The target was the ribosome maturation factor RimM from the Bacteroidota/Chlorobiota group, a protein that assists assembly of the small ribosomal subunit. The binder was a 74-residue minibinder.

Target sequence: MADSSLIRLGVLTRPHGVEGGMRCRLDQQSVPVVDTPCRVSIGYSMSFVQPYELIKCEPGREGELVCYFRGIDNREKTELLSDRGIFVEQRVLHYGEIWSDPGLIGSRILDESGKELGRLAGMFDSTAHYIWRVEQGEREWLLPAIEEFVIDVDEEEGVIKVRLIPGLYDDDAEEVTSG

Starting binder sequence: RSALEERRRHRRPGRRPMSEWSDEEAADGFRRRFRREARNEEEPLSDEEAEARARRALAAYRAGDREPLEYRPR

A model of the two together, with the target as the first chain:
Amino acid sequence: MADSSLIRLGVLTRPHGVEGGMRCRLDQQSVPVVDTPCRVSIGYSMSFVQPYELIKCEPGREGELVCYFRGIDNREKTELLSDRGIFVEQRVLHYGEIWSDPGLIGSRILDESGKELGRLAGMFDSTAHYIWRVEQGEREWLLPAIEEFVIDVDEEEGVIKVRLIPGLYDDDAEEVTSG
Amino acid sequence: RSALEERRRHRRPGRRPMSEWSDEEAADGFRRRFRREARNEEEPLSDEEAEARARRALAAYRAGDREPLEYRPR
């Protein structure tokens, strides 16, 4: 009987290295940090799984993790896991900031010194990343929602701290960015 | 070490477009938005009202109308 709290993290594809590493191609584009050690289930479907203990994860190629399991310490053992899904409890997965989360709309945007730069008023998906629309009085400016600019997000307090670079925001900002 | 500090240390810019969110995830996001808006405007918002607004926003989003998250004139 499948545990309804489990989700499929991805598919175990092929061995990595000589110490029992196993590449996992993730179902999602985002790569989580996994709380290890943790119990996981491995099999072709949630109804046909066997239990394993995931003891360590490392970053792999883009969209992949390298997973290590207790008792799986050589290539021959890892090959037996090929093409099987790996199922985990959602609570052991920690993703980076969700840049498209509508729950952030209305948050105060502050620079590193605590100067108020406006409020988050909207979000756009672009080819490379999300862009945040920030409103400050009658002014409007656009902020690429990426780690270089977004330092900290405190959702409970509704505060987002950003790092300004030349050209991104200007105290003399004269333009409202048109759509 | 706090959960926030752990996420920052291992964080990469994640792009999971809202089209990939479950209905529950999206509704929760819109509920949080409307509760924040109510706080910003000093207006009471009951749980039932927040849920109703969130479901309408989600339905509009799924129907392909103007996205509740953005306005992008062309």
């Amino acid at each position: 009987m499948a545990d309804s709290s489990l989700i499929r993290l991805g598919v175990l594809t092929r061995p990595h290295g000589v110490e029992g590493g196993m590449r996992c191609r993730l179902d999602q584009q985002s790569v989580p940090v996994v709380d290890t050690p943790c119990r996981v289930s491995i099999g072709y479907s949630m109804s046909f799984v066997q239990p394993y203990e995931l003891i360590k994860c490392e970053p792999g190629r883009e969209g992949e993790l390298v997973c290590y399991f207790r008792g799986i310490d050589n290539r021959e053992k890892t090959e037996l896991l090929s093409d099987r899904g790996i199922f985990v409890e959602q609570r052991v997965l920690h993703y980076g900031e969700i840049w498209s989360d509508p729950g952030l709309i209305g948050s105060r945007i502050l620079d590193e010194s605590g100067k108020e730069l406006g409020r988050l008023a909207g979000m756009f998906d672009s080819t490379a990343h999300y862009i945040w629309r920030v409103e400050q009085g009658e002014r409007e400016w656009l902020l690429p929602a990426i780690e270089e600019f977004v330092i900290d997000v405190d959702e409970e307090e509704g505060v987002i701290k950003v790092r300004l670079i030349p050209g991104l925001y200007d105290d003399d900002a004269e333009e409202v960015t048109s759509g | 070490r706090s959960a926030l500090e752990e996420r920052r240390r291992h964080r990469r810019p994640g792009r999971r477009p809202m089209s990939e969110w479950s209905d529950e995830e999206a509704a929760d996001g819109f509920r949080r938005r409307f509760r924040r808006e109510a706080r910003n405007e000093e207006e009471p918002l009951s749980d039932e009202e927040a849920e109703a607004r969130a479901r309408r926003a989600l339905a509009a989003y799924r129907a392909g109308d103007r996205e509740p998250l953005e306005y992008r004139p062309r």

Structures and binding changes alike were a computational model's predictions; nothing here was measured.

The starting design laid its first helix along the target's Asp101–Gly106 stretch. Binder Arg32 formed a salt bridge with target Asp101, Phe30 rested on Pro102, and Arg36 hydrogen-bonded to the backbone of Gly103 and Glu155. Gly29 and Gly103 were joined backbone to backbone. The arginine-rich N-terminal loop made few contacts, chiefly Arg11 against Glu147, while Leu69 and Glu70 in helix 3 met Pro102, Met123 and Phe124. Each trial made one replacement in the baseline, the best design so far, and only a predicted improvement was carried forward.

## Trial 1: asparagine in place of His10

His10 sat in the binder's N-terminal loop, with no steady contact to the target. The replacement was predicted to weaken binding, so the baseline stood. Asn10 found no partner either, although the pose shifted and binder Arg16 gained a salt bridge with target Glu97. The contacts did not explain the loss.

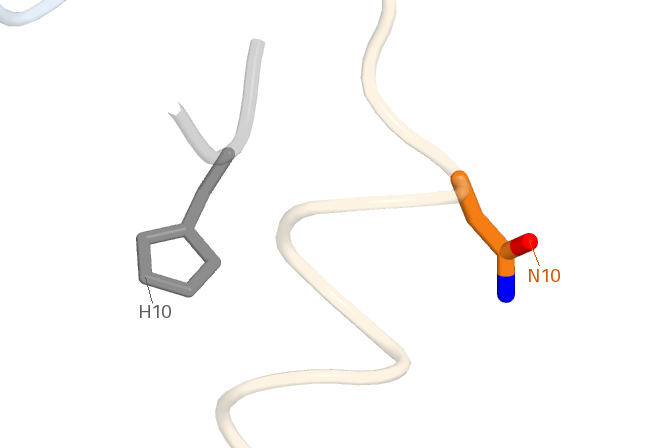
Close-up of asparagine in place of His10, old side chain gray and new one orange, with no target residue (blue in these views) close enough to be drawn. These views use one predicted model apiece and draw its polar contacts as dashes; the text follows the consensus of the predictions, so the two can differ.

## Trial 2: alanine in place of Arg11

Arg11, in the same loop, lay against target Glu147. With alanine there, the binder was expected to fall far short of the baseline, which was kept. Ala11 only grazed target Val33, and binder Leu69 lost its contact with Pro102 as the pose moved. Alanine has neither the length nor the positive charge to engage an acidic residue, which probably contributed.

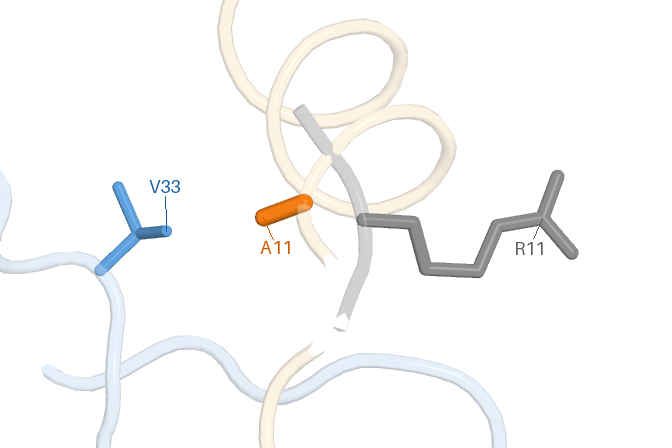
Close-up of alanine in place of Arg11, with the old binder laid onto the new pose and target Val33 drawn.

## Trial 3: lysine in place of Arg8

Arg8 had no steady target contact in the baseline. Lysine, which keeps the positive charge, was likely a setback by the model's estimate, and the baseline did not change. Lys8 also lacked a steady contact, and the pose shifted. Nothing in the contacts accounted for the result.

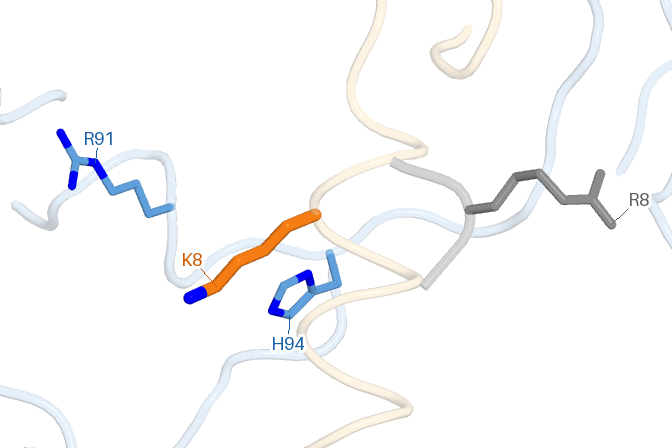
Close-up of lysine in place of Arg8, with the old binder laid onto the new pose and target Arg91 and His94 drawn.

## Trial 4: serine in place of Gly29

Gly29, in helix 1, was joined to target Gly103 by a backbone-to-backbone hydrogen bond. The predicted effect of serine was to weaken binding, and the baseline was retained. Ser29 did gain side-chain hydrogen bonds to Asp101 and to the backbone of Gly103. However, Arg32 lost its salt bridge with Asp101 as the pose shifted. The small polar gain probably did not repay the loss of a charged pairing.

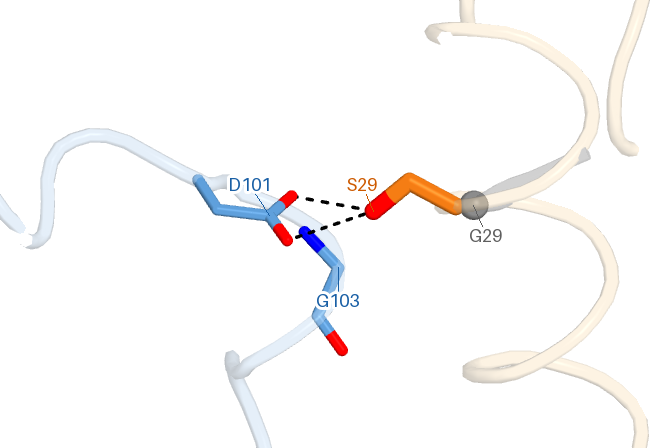
Close-up of serine in place of Gly29, with the old binder laid onto the new pose and target Asp101 and Gly103 drawn.

## Trial 5: methionine in place of Arg33

Arg33, one helical turn beyond Gly29, rested against target Ile105. With methionine there, the binder was predicted to outbind the baseline, and Met33 was carried forward. Met33 touched both Pro102 and Ile105, and in the shifted pose Arg11 reached Ile98 while Arg16 bonded to the backbone of His94 and Glu97. An uncharged, flexible side chain probably suits this nonpolar pair better than arginine does.

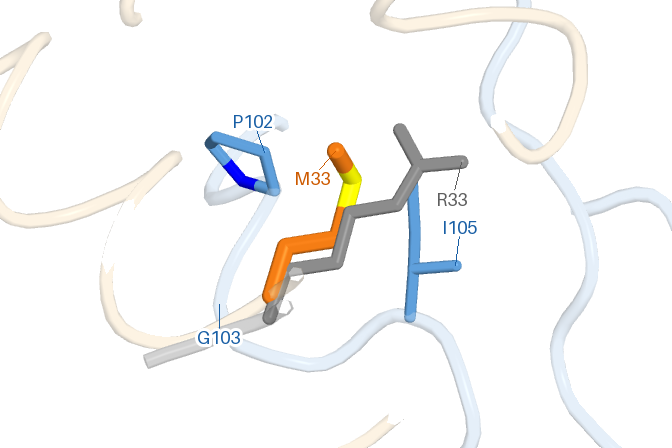
Close-up of methionine in place of Arg33, with the old binder laid onto the new pose and target Pro102, Gly103 and Ile105 drawn.

## Trial 6: tyrosine in place of Arg7

Arg7, near the start of the binder, had no steady contact with the target. Tyrosine was likely a severe setback, according to the model, and the Met33 baseline stood. The predicted placement was too uncertain for any new contacts to be read. Since the old residue touched nothing, the contacts left the size of the drop unexplained.

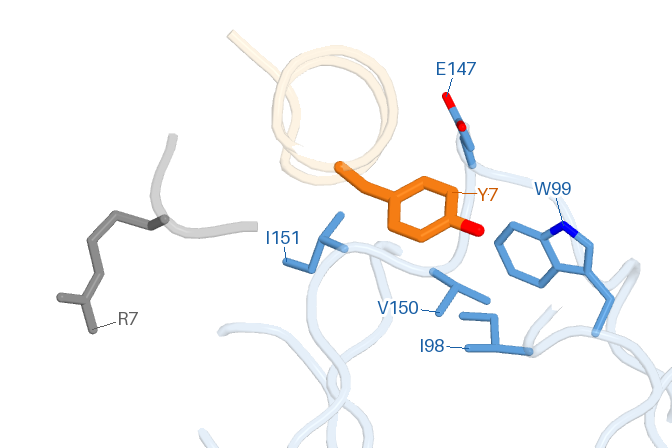
Close-up of tyrosine in place of Arg7, laid onto the earlier pose, with target Ile98, Trp99, Glu147, Val150 and Ile151 drawn.

## Trial 7: threonine in place of Pro68

Pro68, in helix 3 beside Leu69, made only slight contact with target Ile105. Threonine was predicted to weaken binding greatly, and the baseline was unchanged. No reliable placement emerged. So slight a contact could not explain so large a loss; the loss of proline's rigidity may have mattered, but that is conjecture.

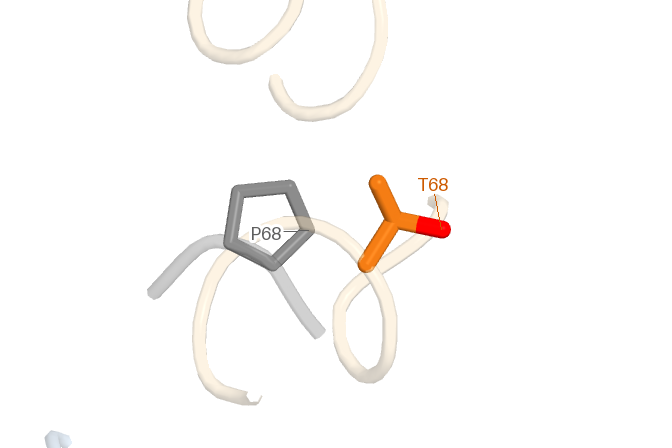
Close-up of threonine in place of Pro68, laid onto the earlier pose, with no target residue close enough to be drawn.

## Trial 8: glutamine in place of Glu25

Glu25, in helix 1, lay against target Val33. With glutamine there, the binder was expected to track the baseline closely, and the replacement was not carried forward. Gln25 kept the Val33 contact and added side-chain hydrogen bonds to the backbone of Val31 and His94. Elsewhere, Arg32 lost its salt bridge with Glu155 and Arg16 its bond to the His94 backbone. These gains and losses may have roughly cancelled.

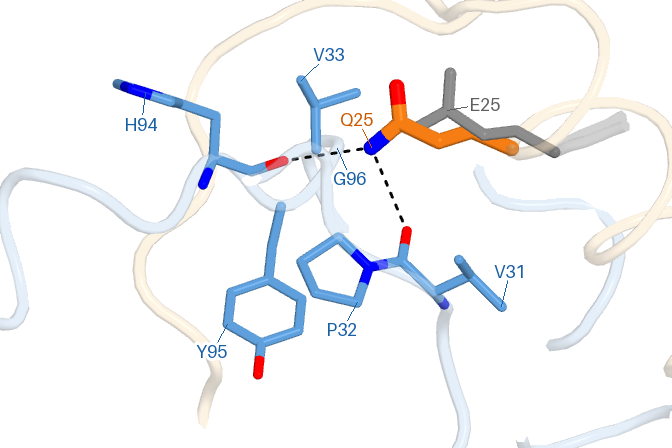
Close-up of glutamine in place of Glu25, with target Val31, Pro32, Val33, His94, Tyr95 and Gly96 drawn.

## Trial 9: proline in place of Arg15

Arg15, in the loop before helix 1, lightly touched target Tyr95 and Glu97. Proline was likely a large setback in the model's view, and the baseline held. The new placement could not be trusted in detail. Proline restricts the backbone and removes a positive charge near Glu97; either change could have contributed.

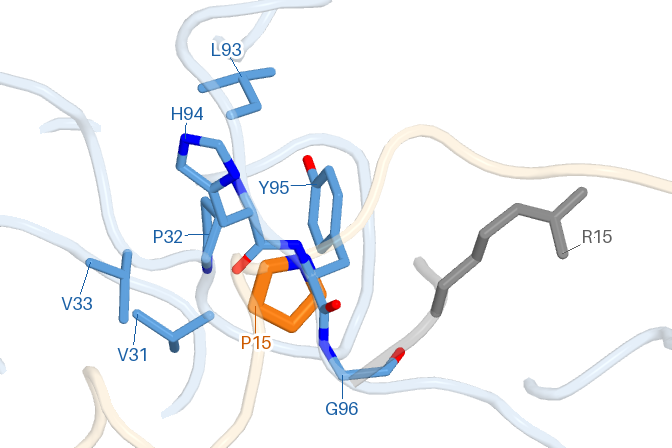
Close-up of proline in place of Arg15, laid onto the earlier pose, with target residues including Val33, His94, Tyr95 and Gly96 drawn.

## Trial 10: asparagine in place of His10, with Met33 present

This repeated the first replacement in the newer baseline, where His10 hydrogen-bonded to target Asp152. It was again predicted to weaken binding, and His10 stayed. Asn10 made no steady contact, while Arg11 lost Ile98 and Arg16 lost its bond to the His94 backbone. Asparagine's shorter side chain probably could not keep the link to Asp152.

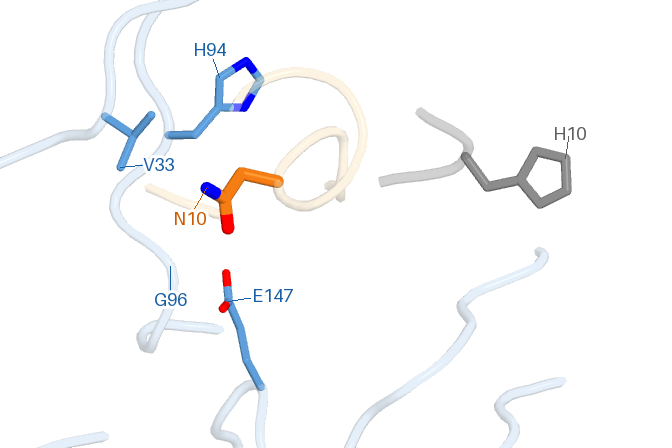
Close-up of asparagine in place of His10 in the Met33 design, with the old binder laid onto the new pose and target Val33, His94, Gly96 and Glu147 drawn.

## Trial 11: aspartate in place of Glu25

Glu25 still rested on target Val33. With aspartate, which has the same charge on a shorter side chain, the binder was predicted to underperform the baseline by a wide margin, so Glu25 remained. The model gave no dependable placement. Because the longer, uncharged glutamine had been tolerated here, length seems to matter more than charge.

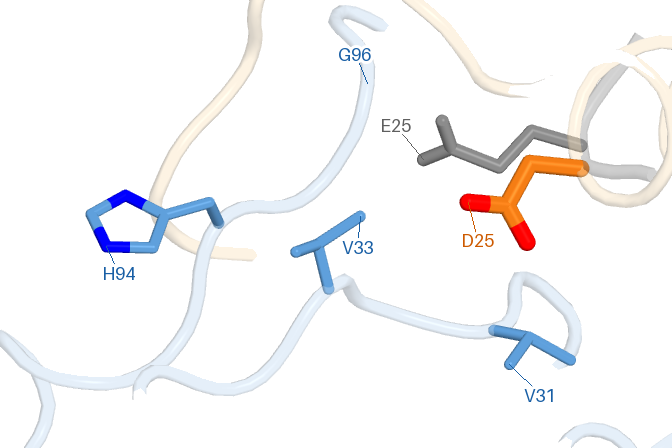
Close-up of aspartate in place of Glu25, laid onto the earlier pose, with target Val31, Val33, His94 and Gly96 drawn.

## Trial 12: isoleucine in place of Arg32

Arg32, in helix 1, formed salt bridges with target Asp101 and Glu155 and lay against Gln29 and Gly103. Isoleucine was predicted to weaken binding severely, and the baseline was kept. Its placement was unreliable. Isoleucine cannot pair with two acidic residues, the likeliest reason for the drop.

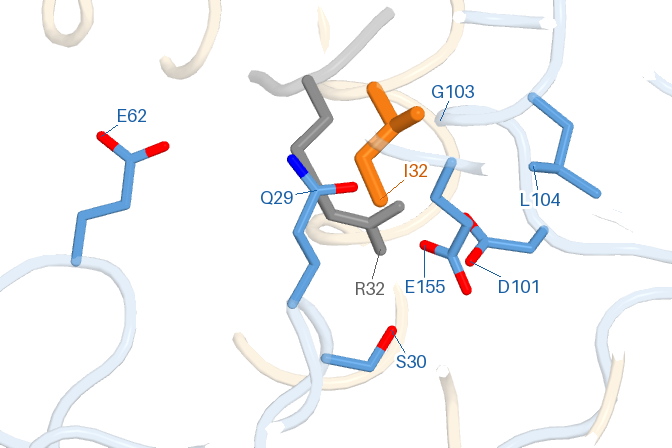
Close-up of isoleucine in place of Arg32, laid onto the earlier pose, with target residues including Gln29, Asp101, Gly103 and Glu155 drawn.

## Trial 13: glutamine in place of Arg12

Arg12 was heavily engaged: salt bridges with target Asp101 and Glu155, and hydrogen bonds to Ser30 and to the backbone of Gly96 and Glu97. Glutamine was nevertheless likely an improvement, by the model's estimate, and Gln12 joined Met33 in the baseline. Gln12 itself made only light contact with Gln28 and Ile98, but Arg8 gained a salt bridge with Glu156 and a bond to the Gly63 backbone. Removing one charge may have eased repulsion within the arginine-rich loop.

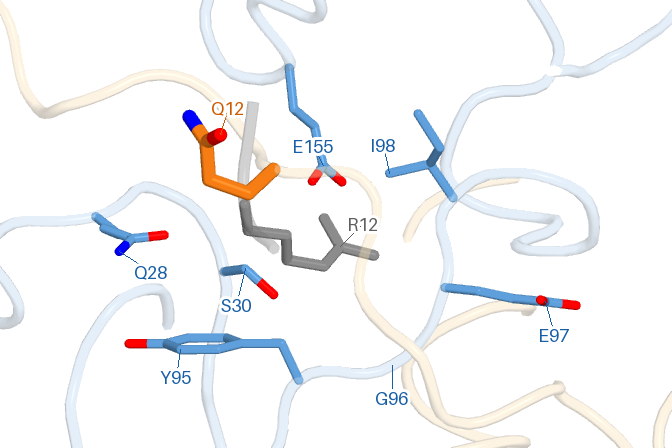
Close-up of glutamine in place of Arg12, with target residues including Ser30, Tyr95, Gly96, Ile98 and Glu155 drawn.

## Trial 14: valine in place of Leu69

Leu69, in helix 3, touched target Pro102 and Met123 and shared a backbone-to-backbone hydrogen bond with Met123. With valine there, the binder was expected to fall far behind the baseline, which stood. No trustworthy contacts could be read. Valine is shorter, so it probably filled the space beside Pro102 and Met123 less well.

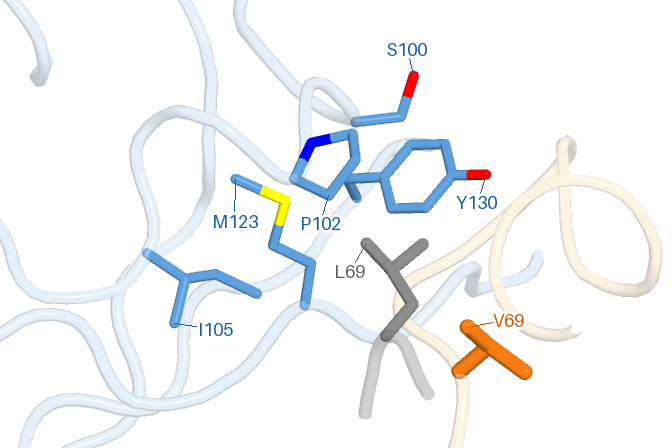
Close-up of valine in place of Leu69, laid onto the earlier pose, with target Ser100, Pro102, Ile105, Met123 and Tyr130 drawn.

## Trial 15: glutamine in place of Arg16

Arg16, in the loop, lay against target His94 and Tyr95, with backbone-to-backbone hydrogen bonds to Tyr95 and Glu97. The predicted effect of glutamine was to weaken binding greatly, and Arg16 was retained. Gln16 kept only a faint contact with Glu97, and Arg8 lost its links to Gln29, Gly63 and Glu156. Losing a positive charge beside Glu97 probably hurt.

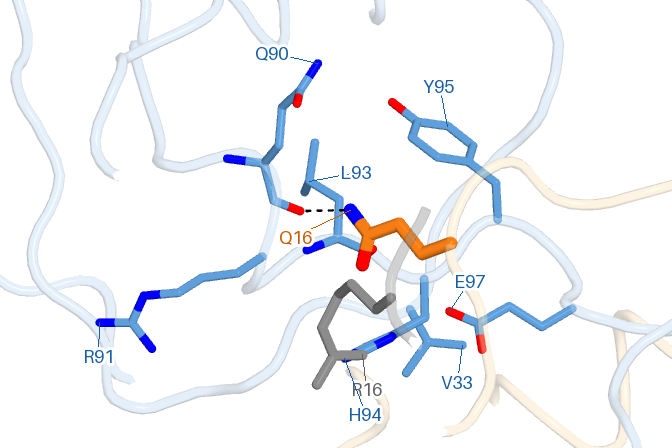
Close-up of glutamine in place of Arg16, with target residues including Val33, His94, Tyr95 and Glu97 drawn.

## Trial 16: phenylalanine in place of Arg11

Arg11 now formed salt bridges with target Asp101 and Glu155, touched Ile98 and Val153, and bonded to Val153 backbone to backbone. Phenylalanine was likely a major setback, the model indicated, and the baseline was unchanged. Its placement was not dependable. An aromatic ring can meet nonpolar neighbors but cannot replace the salt bridges.

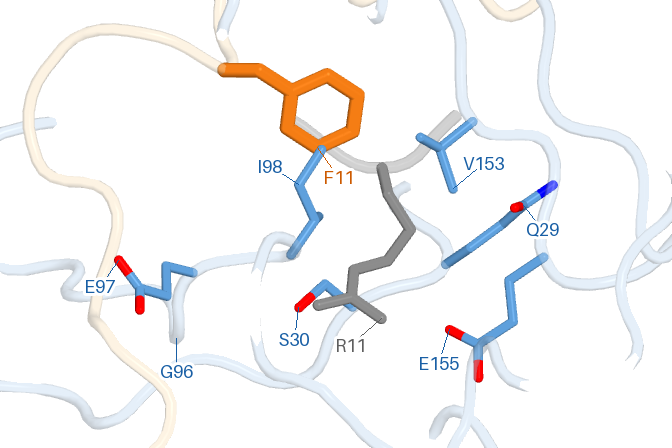
Close-up of phenylalanine in place of Arg11, laid onto the earlier pose, with target residues including Gln29, Ile98, Val153 and Glu155 drawn.

## Trial 17: methionine in place of Gln12

Gln12 made only light contact with target Gln28 and Ile98. With methionine there, the binder was predicted to do far worse than the baseline, and Gln12 stayed. Met12 grazed Glu147, and Arg8 lost its contacts with Gln29, Gly63 and Glu156. A nonpolar side chain gains little from an acidic neighbor, and the loss of Arg8's contacts probably added to the cost.

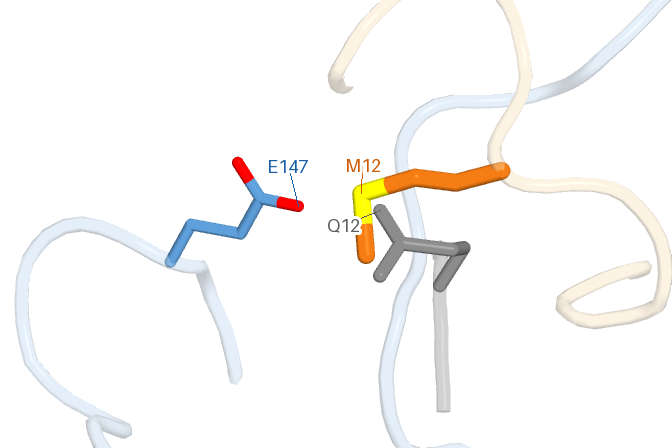
Close-up of methionine in place of Gln12, with the old binder laid onto the new pose and target Glu147 drawn.

## Trial 18: tyrosine in place of Arg36

Arg36, in helix 1, hydrogen-bonded to the backbone of target Gly103, Ile105 and Glu155 and lay against Gly106. Tyrosine was predicted to weaken binding severely, and Arg36 remained. The model offered no reliable placement. Tyrosine's single hydroxyl probably could not replace arginine's several hydrogen bonds.

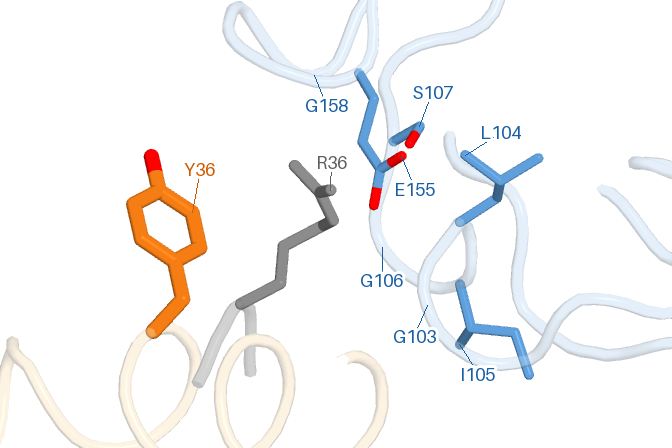
Close-up of tyrosine in place of Arg36, laid onto the earlier pose, with target residues including Gly103, Ile105, Gly106 and Glu155 drawn.

## Final design and what the target favors

The best design carried Met33 and Gln12 and was predicted to bind far better than the starting design.

Final binder sequence: RSALEERRRHRQPGRRPMSEWSDEEAADGFRRMFRREARNEEEPLSDEEAEARARRALAAYRAGDREPLEYRPR

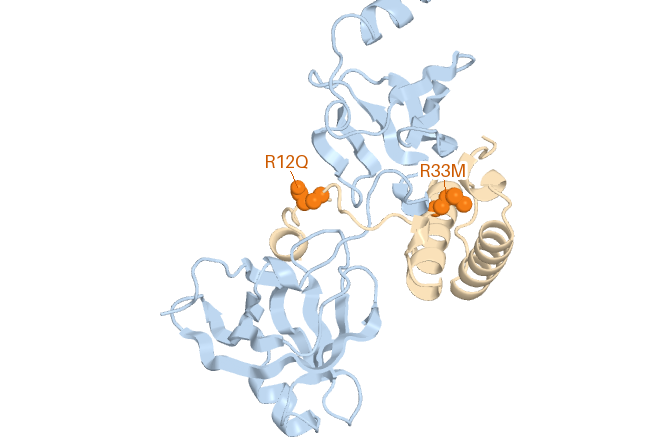
The whole final complex, target pale blue and binder pale orange, with the side chains that differ from the start as orange spheres.

The predictions favor a binder that combines well-placed arginines with a small nonpolar patch. Arg11 and Arg32 answer the target's Asp101 and Glu155, and Arg36 holds the backbone around Gly103 to Ile105. No substitute tried at these positions was predicted to keep pace. Arg16, beside His94, Tyr95 and Glu97, also appears worth keeping.

More positive charge is not always better. At position 33, facing Pro102 and Ile105, methionine was favored over arginine. At position 12, glutamine was favored over both arginine and methionine, apparently through its effect on neighbors such as Arg8 more than through its own contacts.

Shape matters too. Leucine is favored at position 69, against Pro102 and Met123, and glycine at position 29, close to Gly103. Position 25 seems to need the length of glutamate or glutamine, and His10 is better kept than exchanged for asparagine. The predictions advise against proline at position 15, and against changing Arg7, Arg8 or Pro68 as tried here, though the contacts do not explain those last three results.